# Designing a minibinder against an Acinetobacter DUF2004 protein

The target is a DUF2004 domain-containing protein from Acinetobacter, possibly just one domain of it.

Target sequence: MNKELSARAVLQQAAINSTHPFHNAILEFIQHHLDEIETSYWQKYFHTAQPSLIQVVEKLEFKSNTLPDDELDIEEMTYYENHLDFSLPDEISQYVICVVFEEDSIIDVCMES

Starting binder: QKIKLTSLAKRVEEYKKFKKMLRSLKKIEDKELQKEVYEELIEEFKGSGNLKFFIRLAEKYLKQ

Folding the sequences together gives this model.
């Protein structure tokens, strides 16, 4: 299963549907950043001063990680593989949206730093 | 050369730390003391995004 593609699909569904269980996590993430980042960033990457939730979600970048495998036991590796972090373009923010899996199911979306 | 940990890397390191402390906790034979140390352990992580996961993990581990 491609967890990145599944996570992106759920984030997109949550962005367009205000009753989706994860809608508010996306809203909180975006509102936080609209308050903190200058308008020129939004114009440069999103061609608007006020991007919609779906516009932002579509431009999120999946964060790879570099932890050596020999430092993680199987439980820790499972934790690592089940938490997928997405960030705004150009490393503008230390905050990420984290999509949390349990086996093949997405069970949570939250903002982390 | 500095290596800045990603958010995920920090959360994994926190999980490793918690697991070590949990193993030490299980070795305590006095159940009243064990409970006191458990409460202190959980308090250490009260601000963590991992807190809910850690509580569930500890409950499972200590029942064994």
């Amino acid at each position: 299963m491609n967890k990145e593609l599944s996570a992106r699909a759920v984030l997109q569904q949550a962005a367009i549907n205000s009753t989706h269980p994860f809608h508010n996590a996306i809203l909180e993430f975006i509102q936080h950043h609209l308050d903190e980042i200058e308008t020129s960033y939004w114009q440069k990457y999103f061609h608007t001063a006020q991007p919609s939730l779906i516009q932002v979600v579509e431009k999120l970048e999946f964060k790879s990680n570099t932890l050596p495998d020999d430092e993680l036991d199987i439980e820790e590796m499972t934790y690592y593989e089940n938490h997928l972090d997405f960030s705004l373009p150009d490393e503008i923010s230390q905050y990420v949206i984290c999509v949390v899996f349990e086996e093949d199911s997405i069970i949570d979306v939250c903002m982390e730093s | 050369q500095k290596i800045k940990l990603t958010s995920l890397a920090k959360r994994v390191e926190e999980y490793k730390k918690f697991k070590k402390m949990l193993r030490s906790l299980k070795k305590i034979e006095d159940k009243e003391l064990q409970k006191e140390v458990y409460e202190e352990l959980i308090e250490e992580f009260k601000g963590s995004g991992n807190l809910k996961f850690f509580i569930r993990l500890a409950e499972k581990y200590l029942k064994q």

Every structure and verdict on binding here is a computed prediction, untested by experiment.

## Round 1: S7P+L8A+N50Q

In the binder's first helix, Ser7 hydrogen-bonds to the backbone of target Ser113 and Leu8 rests on target Tyr80. Binder Asn50, in a loop, hydrogen-bonds to target Tyr79. Up, down or flat: binding after S7P+L8A+N50Q?

Prediction: Up, so this becomes the template, the best design so far. Pro7 lies against target Val96 and Ser113, Ala8 against Asn65 and Tyr80, and Gln50 hydrogen-bonds to His83 and Glu112. Glutamine's extra reach may help, though the three mutations share the credit.

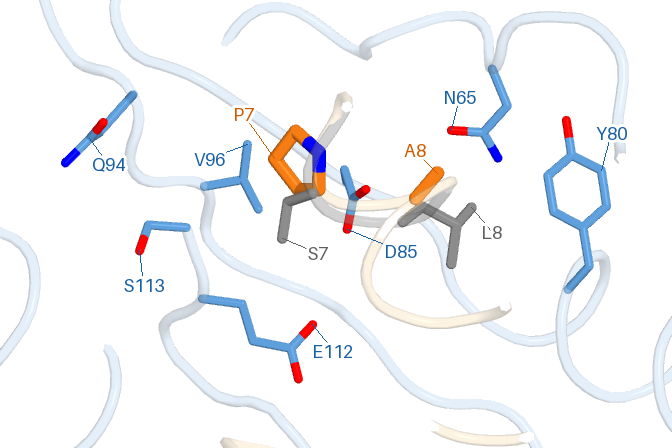
S7P and L8A near target Asn65, Tyr80, Val96 and Ser113, with old side chains gray, new ones orange and target residues blue. These views use one predicted model apiece and draw its polar contacts as dashes; a bond that most other predictions lack is treated as absent in the text.

## Round 2: A8K+Q50H+K52A

Ala8 and Gln50 hold the contacts just described, and Lys52, in the third helix, pairs with target Asp108. True or false: A8K+Q50H+K52A changes binding very little.

Prediction: False; binding deteriorates sharply, and no reliable complex emerges. Crowding at position 8 or lost polar contacts could be responsible.

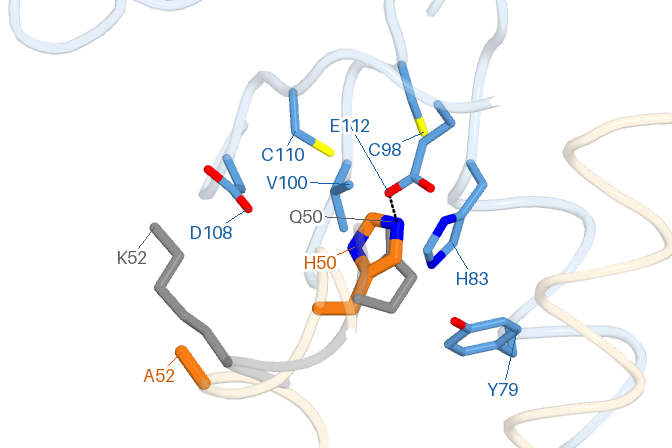
Q50H and K52A near target His83, Asp108 and Glu112.

## Round 3: P7H+V12W+Y15R

Along the first helix, Pro7 touches target Val96 and Ser113, Val12 touches Leu72 and Tyr80, and Tyr15 touches Glu76 and Tyr79. Any binding penalty from P7H+V12W+Y15R?

Prediction: Yes, a heavy one, with no dependable placement of the binder. Arginine might seem suited to this acidic surface, but the lost ring or tryptophan's bulk may outweigh any attraction.

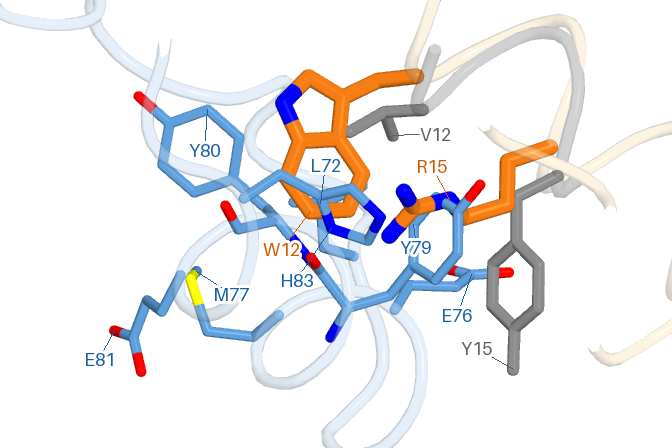
Y15R and V12W laid onto the earlier design's pose, near target Leu72, Glu76, Tyr79 and Tyr80.

## Round 4: A9E+K16R

On the same helix, Ala9 has no lasting partner, while Lys16 pairs with target Asp69 and leans on Glu76. Can you tell me whether A9E+K16R improves predicted affinity?

Prediction: No, affinity is steady, and the template stays. Glu9 finds no partner either. Arg16 bonds to target Glu76 and the backbone of Glu71, apparently trading one salt bridge for another.

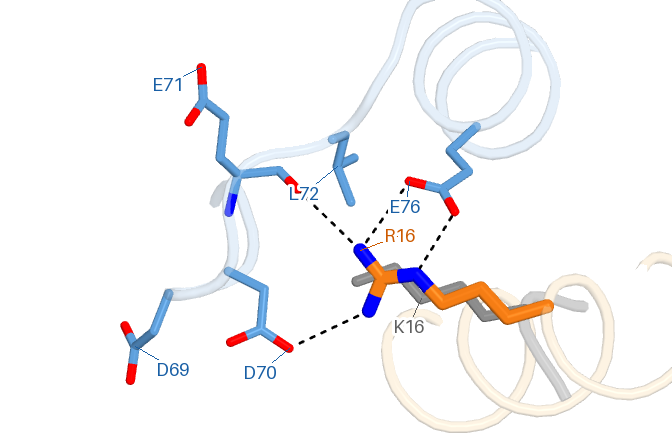
K16R near target Asp69, Glu71 and Glu76.

## Round 5: R11L+K16A+F53L

Arg11, in the first helix, bridges to target Asp85 and Glu112 while touching Tyr79 and His83. Lys16 pairs with Asp69, and third-helix Phe53 meets Tyr79. How does R11L+K16A+F53L fare against the template?

Prediction: Far worse, with no credible docking. Removing two positive charges that face acidic partners is a likely cause.

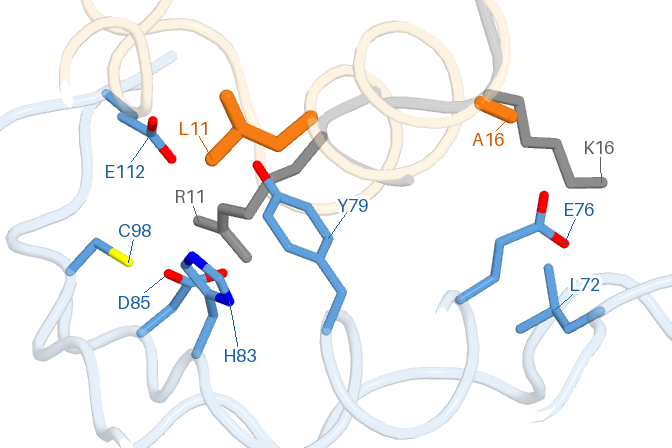
R11L and K16A laid onto the earlier design's pose, near target Glu76, Asp85 and Glu112.

## Round 6: Y15F+Q50S

Tyr15 sits against target Glu76 and Tyr79, and Gln50 bonds to His83 and Glu112. Does Y15F+Q50S send binding up, down or nowhere?

Prediction: Down. Phe15 keeps both contacts and adds target Glu75, but Ser50 bonds only to Tyr79, and binder Lys52 loses its salt bridge to Asp108. Serine seems too short to replace glutamine's bonds.

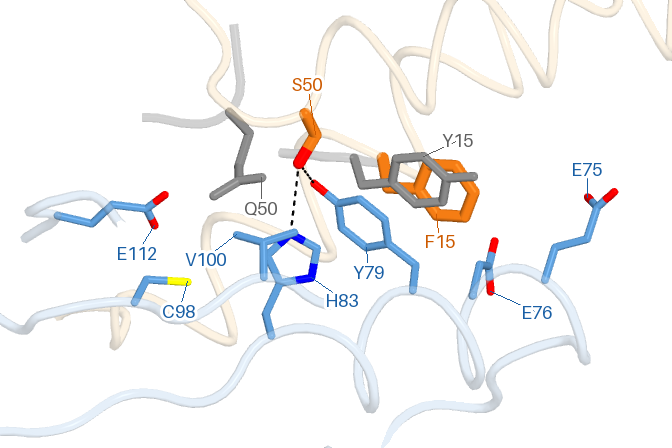
Q50S and Y15F near target Glu75, Tyr79, His83 and Glu112.

## Round 7: Y15F+G49S+L57F

Tyr15 again starts against target Glu76 and Tyr79. Loop residue Gly49 grazes target Cys110 through Glu112, and third-helix Leu57 has no regular partner. True or false: Y15F+G49S+L57F leaves binding much the same.

Prediction: False; binding improves, and this is the new template. Ser49 touches target Cys110 and hydrogen-bonds to Glu112, while both new phenylalanines reach Glu75. The Lys52 salt bridge disappears here too, so its loss alone hardly explains round 6.

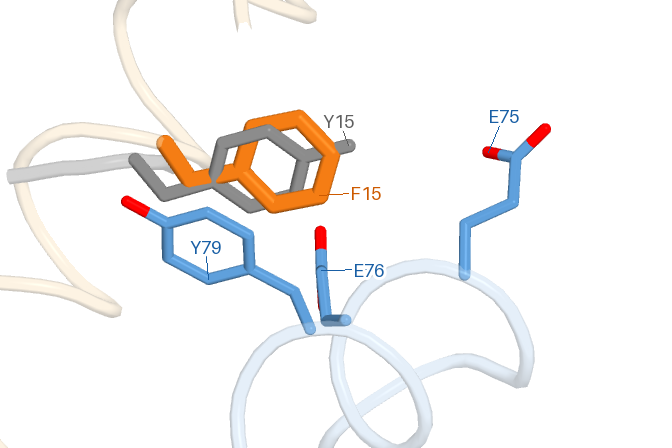
Y15F near target Glu75, Glu76 and Tyr79.

## Round 8: P7L+F15V

Pro7 nestles against target Val96 and Ser113, and Phe15 spans Glu75, Glu76 and Tyr79. Is there a binding penalty for P7L+F15V?

Prediction: Yes, a large one; the binder's position becomes uncertain. Both replacements are hydrophobic, which suggests that shape matters: valine cannot cover what a ring covers.

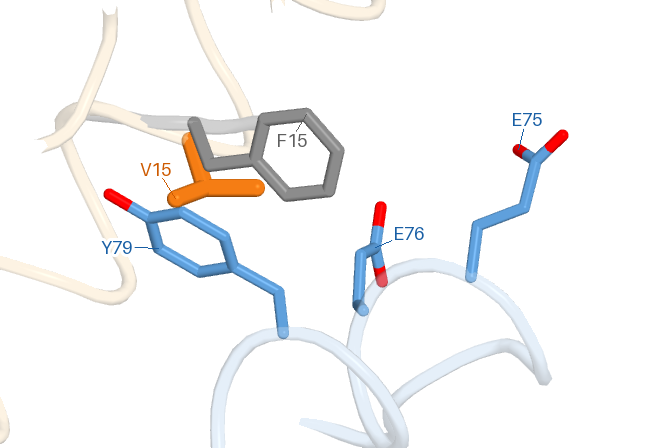
F15V laid onto the earlier design's pose, near target Glu75, Glu76 and Tyr79.

## Round 9: A8F+V12F+F15V

Ala8 touches target Asn65 and Tyr80, Val12 touches Tyr80, and Phe15 covers Glu75, Glu76 and Tyr79. Would you say A8F+V12F+F15V raises predicted affinity?

Prediction: No, affinity drops steeply, and no trustworthy arrangement appears. F15V recurs, making it a suspect, but the new rings may also crowd target Tyr80.

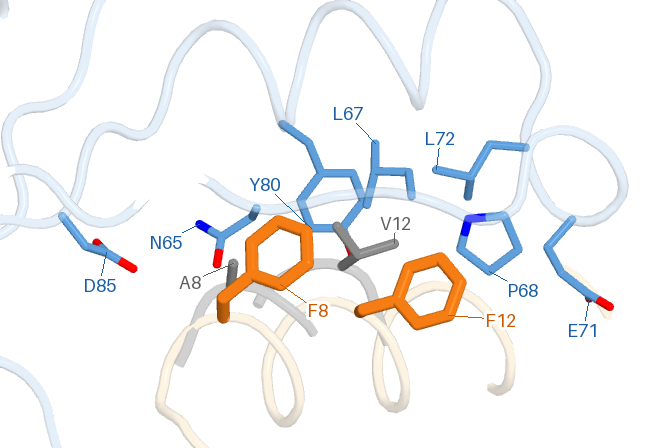
V12F and A8F near target Asn65, Leu72 and Tyr80.

## Round 10: S49D+Q50R+F57A

Ser49 and Gln50 both hydrogen-bond to target Glu112, Gln50 also to His83, and Phe57 rests on Glu75. How does S49D+Q50R+F57A compare with the template?

Prediction: It fares worse. Arg50 keeps the His83 bond and forms a salt bridge with target Glu112, but Asp49 puts a negative charge beside that same glutamate. Ala57 loses Glu75, and binder Phe54 leaves Tyr79. Repulsion and lost packing plausibly outweigh the bridge.

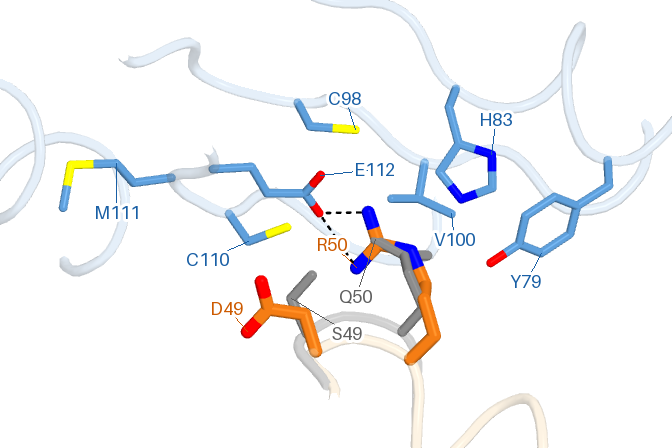
Q50R and S49D near target His83, Cys110 and Glu112.

## Round 11: A9E+V12M+Q50A

Ala9 lacks a steady contact, Val12 touches target Tyr80, and Gln50 bonds to His83 and Glu112. Up, down or flat after A9E+V12M+Q50A?

Prediction: Up, and all three carry forward. Met12 stretches across target Leu67, Leu72, Glu76 and Tyr80, while Glu9 merely brushes Leu67 and Ala50 brushes Tyr79. Flexible methionine probably fills this largely hydrophobic patch well enough to offset the lost hydrogen bonds.

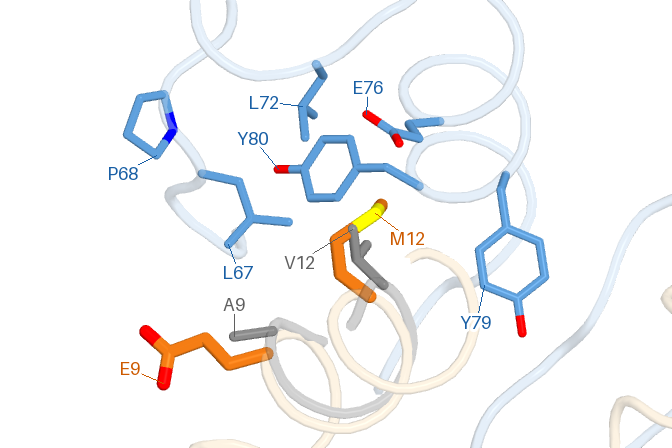
V12M and A9E near target Leu67, Leu72, Glu76 and Tyr80.

## Round 12: R11K+F54W+F57R

Arg11 bridges target Asp85 and Glu112. In the third helix, Phe54 touches target Tyr79 and Phe57 touches Glu75. True or false: R11K+F54W+F57R hardly alters binding.

Prediction: False; binding deteriorates badly, leaving no convincing complex. Lysine keeps the charge but lacks arginine's broad tip, which may be needed to span both acids. Either ring replacement could also contribute.

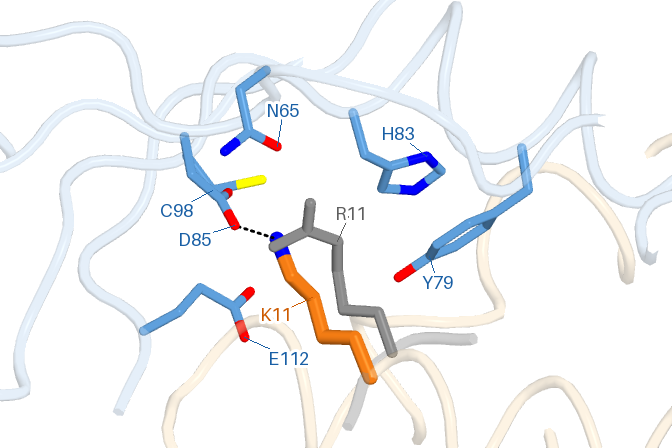
R11K near target His83, Asp85 and Glu112.

## Round 13: K10Y+F15L+A50V

First-helix Lys10 hydrogen-bonds to the backbone of target Ser113, Phe15 covers Glu75, Glu76 and Tyr79, and Ala50 skims Tyr79. Does K10Y+F15L+A50V cost any binding?

Prediction: Yes, a great deal. Tyr10 lets go of the target and Leu15 misses Glu75. Val50 and Arg11 gain contact with target Tyr79, so the contacts only partly explain a fall this large.

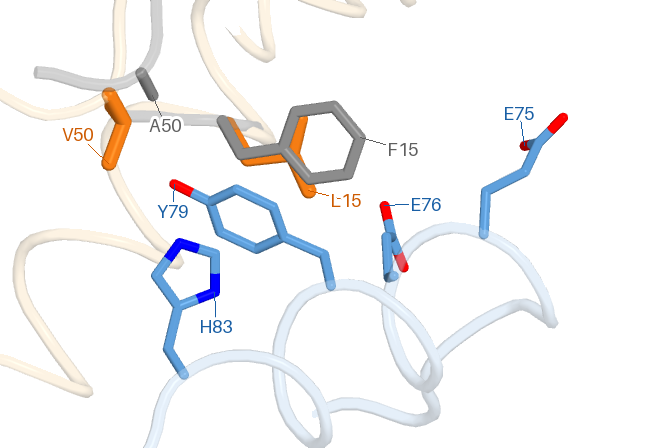
F15L and A50V near target Glu75, Glu76 and Tyr79.

## Round 14: K4Y+P7T+A8H

Lys4, in the opening loop, hydrogen-bonds to target Gln94. Pro7 touches Val96 and Ser113, and Ala8 touches Asn65. Could you tell me whether K4Y+P7T+A8H strengthens predicted affinity?

Prediction: No, affinity falls sharply. His8 touches target Tyr80 and His83 and bonds to Asp85, and Thr7 bonds to the Ser113 backbone. However, the contacts with Gln94 and Val96 vanish, and binder Lys10 releases Ser113. The larger residue at position 8 may displace this end of the helix.

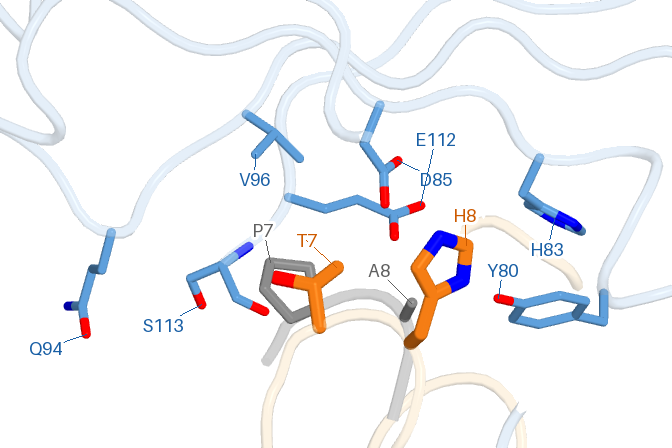
P7T and A8H near target Tyr80, Asp85, Val96 and Ser113.

## Round 15: P7G+M12V+F15Y

Pro7 meets target Val96 and Ser113, Met12 fills the patch around Leu72, and Phe15 lies over Glu75, Glu76 and Tyr79. How does P7G+M12V+F15Y fare?

Prediction: Far worse, with no well-defined binding mode. Val12 and Tyr15 both served in earlier templates, which casts suspicion on flexible glycine, though the losses may simply add up.

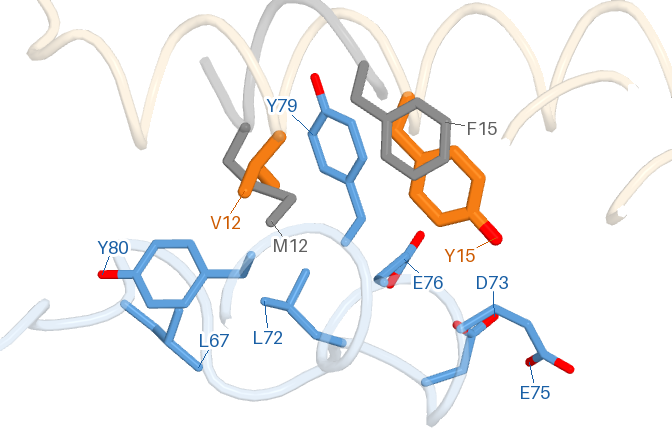
M12V and F15Y near target Leu72, Glu75, Tyr79 and Tyr80.

## Round 16: A50Q+F53A

Ala50 only just reaches target Tyr79, and Phe53 presses against it. Binding after A50Q+F53A: up, down or flat?

Prediction: Up, giving a new template. Gln50 regains its bonds to target His83 and Glu112, while Ala53 lightly touches Tyr79, Val100 and Ile107. Binder Arg11, Lys19 and Ser49 add packing against Cys98, Glu75 and Cys110, respectively. The restored bonds may help, and removing the ring may let the binder settle closer.

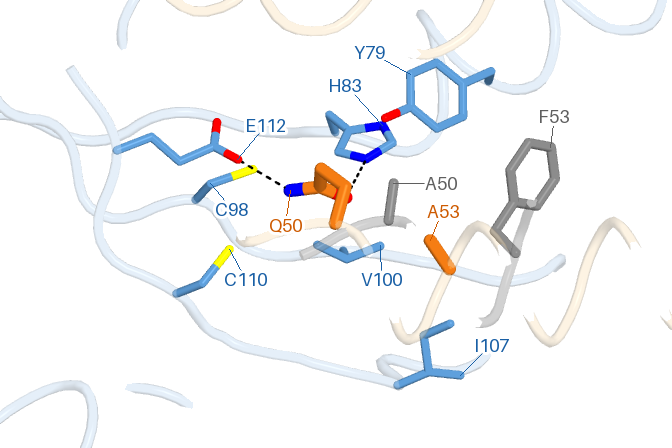
A50Q and F53A near target Tyr79, His83, Val100 and Glu112.

## Round 17: K19L+M21K

In the first helix, Lys19 forms salt bridges with target Asp73, Glu75 and Glu76, while Met21 has no steady target contact. True or false: K19L+M21K makes little difference to binding.

Prediction: False; binding weakens, and the template stands. Leu19 scarcely reaches the acids, and Lys21 finds no partner. Binder Arg23 picks up bridges to Asp73 and Glu75, but apparently cannot make up for Lys19.

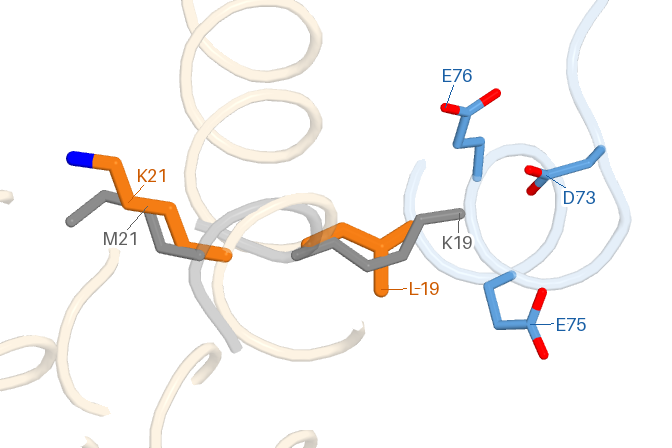
K19L and M21K with target Asp73, Glu75 and Glu76.

## What this target wants

The best design comes from round 16 and is predicted to bind far better than the start. It carries S7P+L8A+A9E+V12M+Y15F+G49S+N50Q+F53A+L57F.

Final binder: QKIKLTPAEKRMEEFKKFKKMLRSLKKIEDKELQKEVYEELIEEFKGSSQLKAFIRFAEKYLKQ

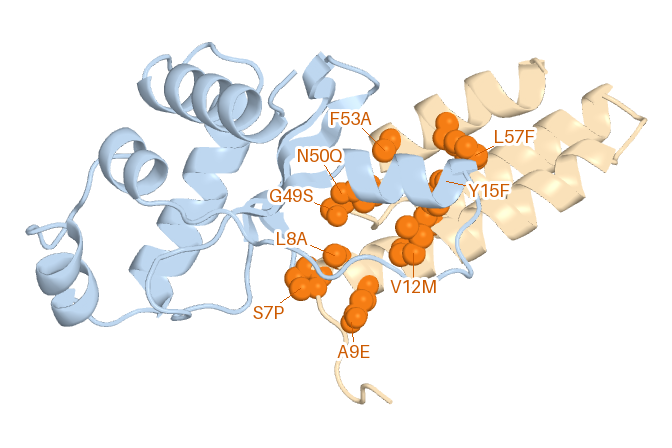
The final complex, with the target pale blue, the binder pale orange and side chains that differ from the start as orange spheres.

The predictions favor positive charges placed at the target's acids: Arg11 between Asp85 and Glu112, and Lys19 at Asp73, Glu75 and Glu76. Position 16 appears to accept lysine or arginine, and binder Arg56 and Lys60 pair with target Glu102.

For packing, they favor compact Pro7 and Ala8, flexible Met12 against target Leu72 and Tyr80, and phenylalanines at 15, 54 and 57 along target Glu75, Glu76 and Tyr79. Position 53 can be small. In the loop, neutral Ser49 and Gln50 suit target Glu112 and His83, although an improved design also managed with Ala50.

They disfavor replacing Pro7 or Arg11, bulk at 8, large rings at 12, nonaromatic residues at 15, an acid at 49 and loss of the charge at 19. Because every round combines mutations, each of these preferences remains an inference.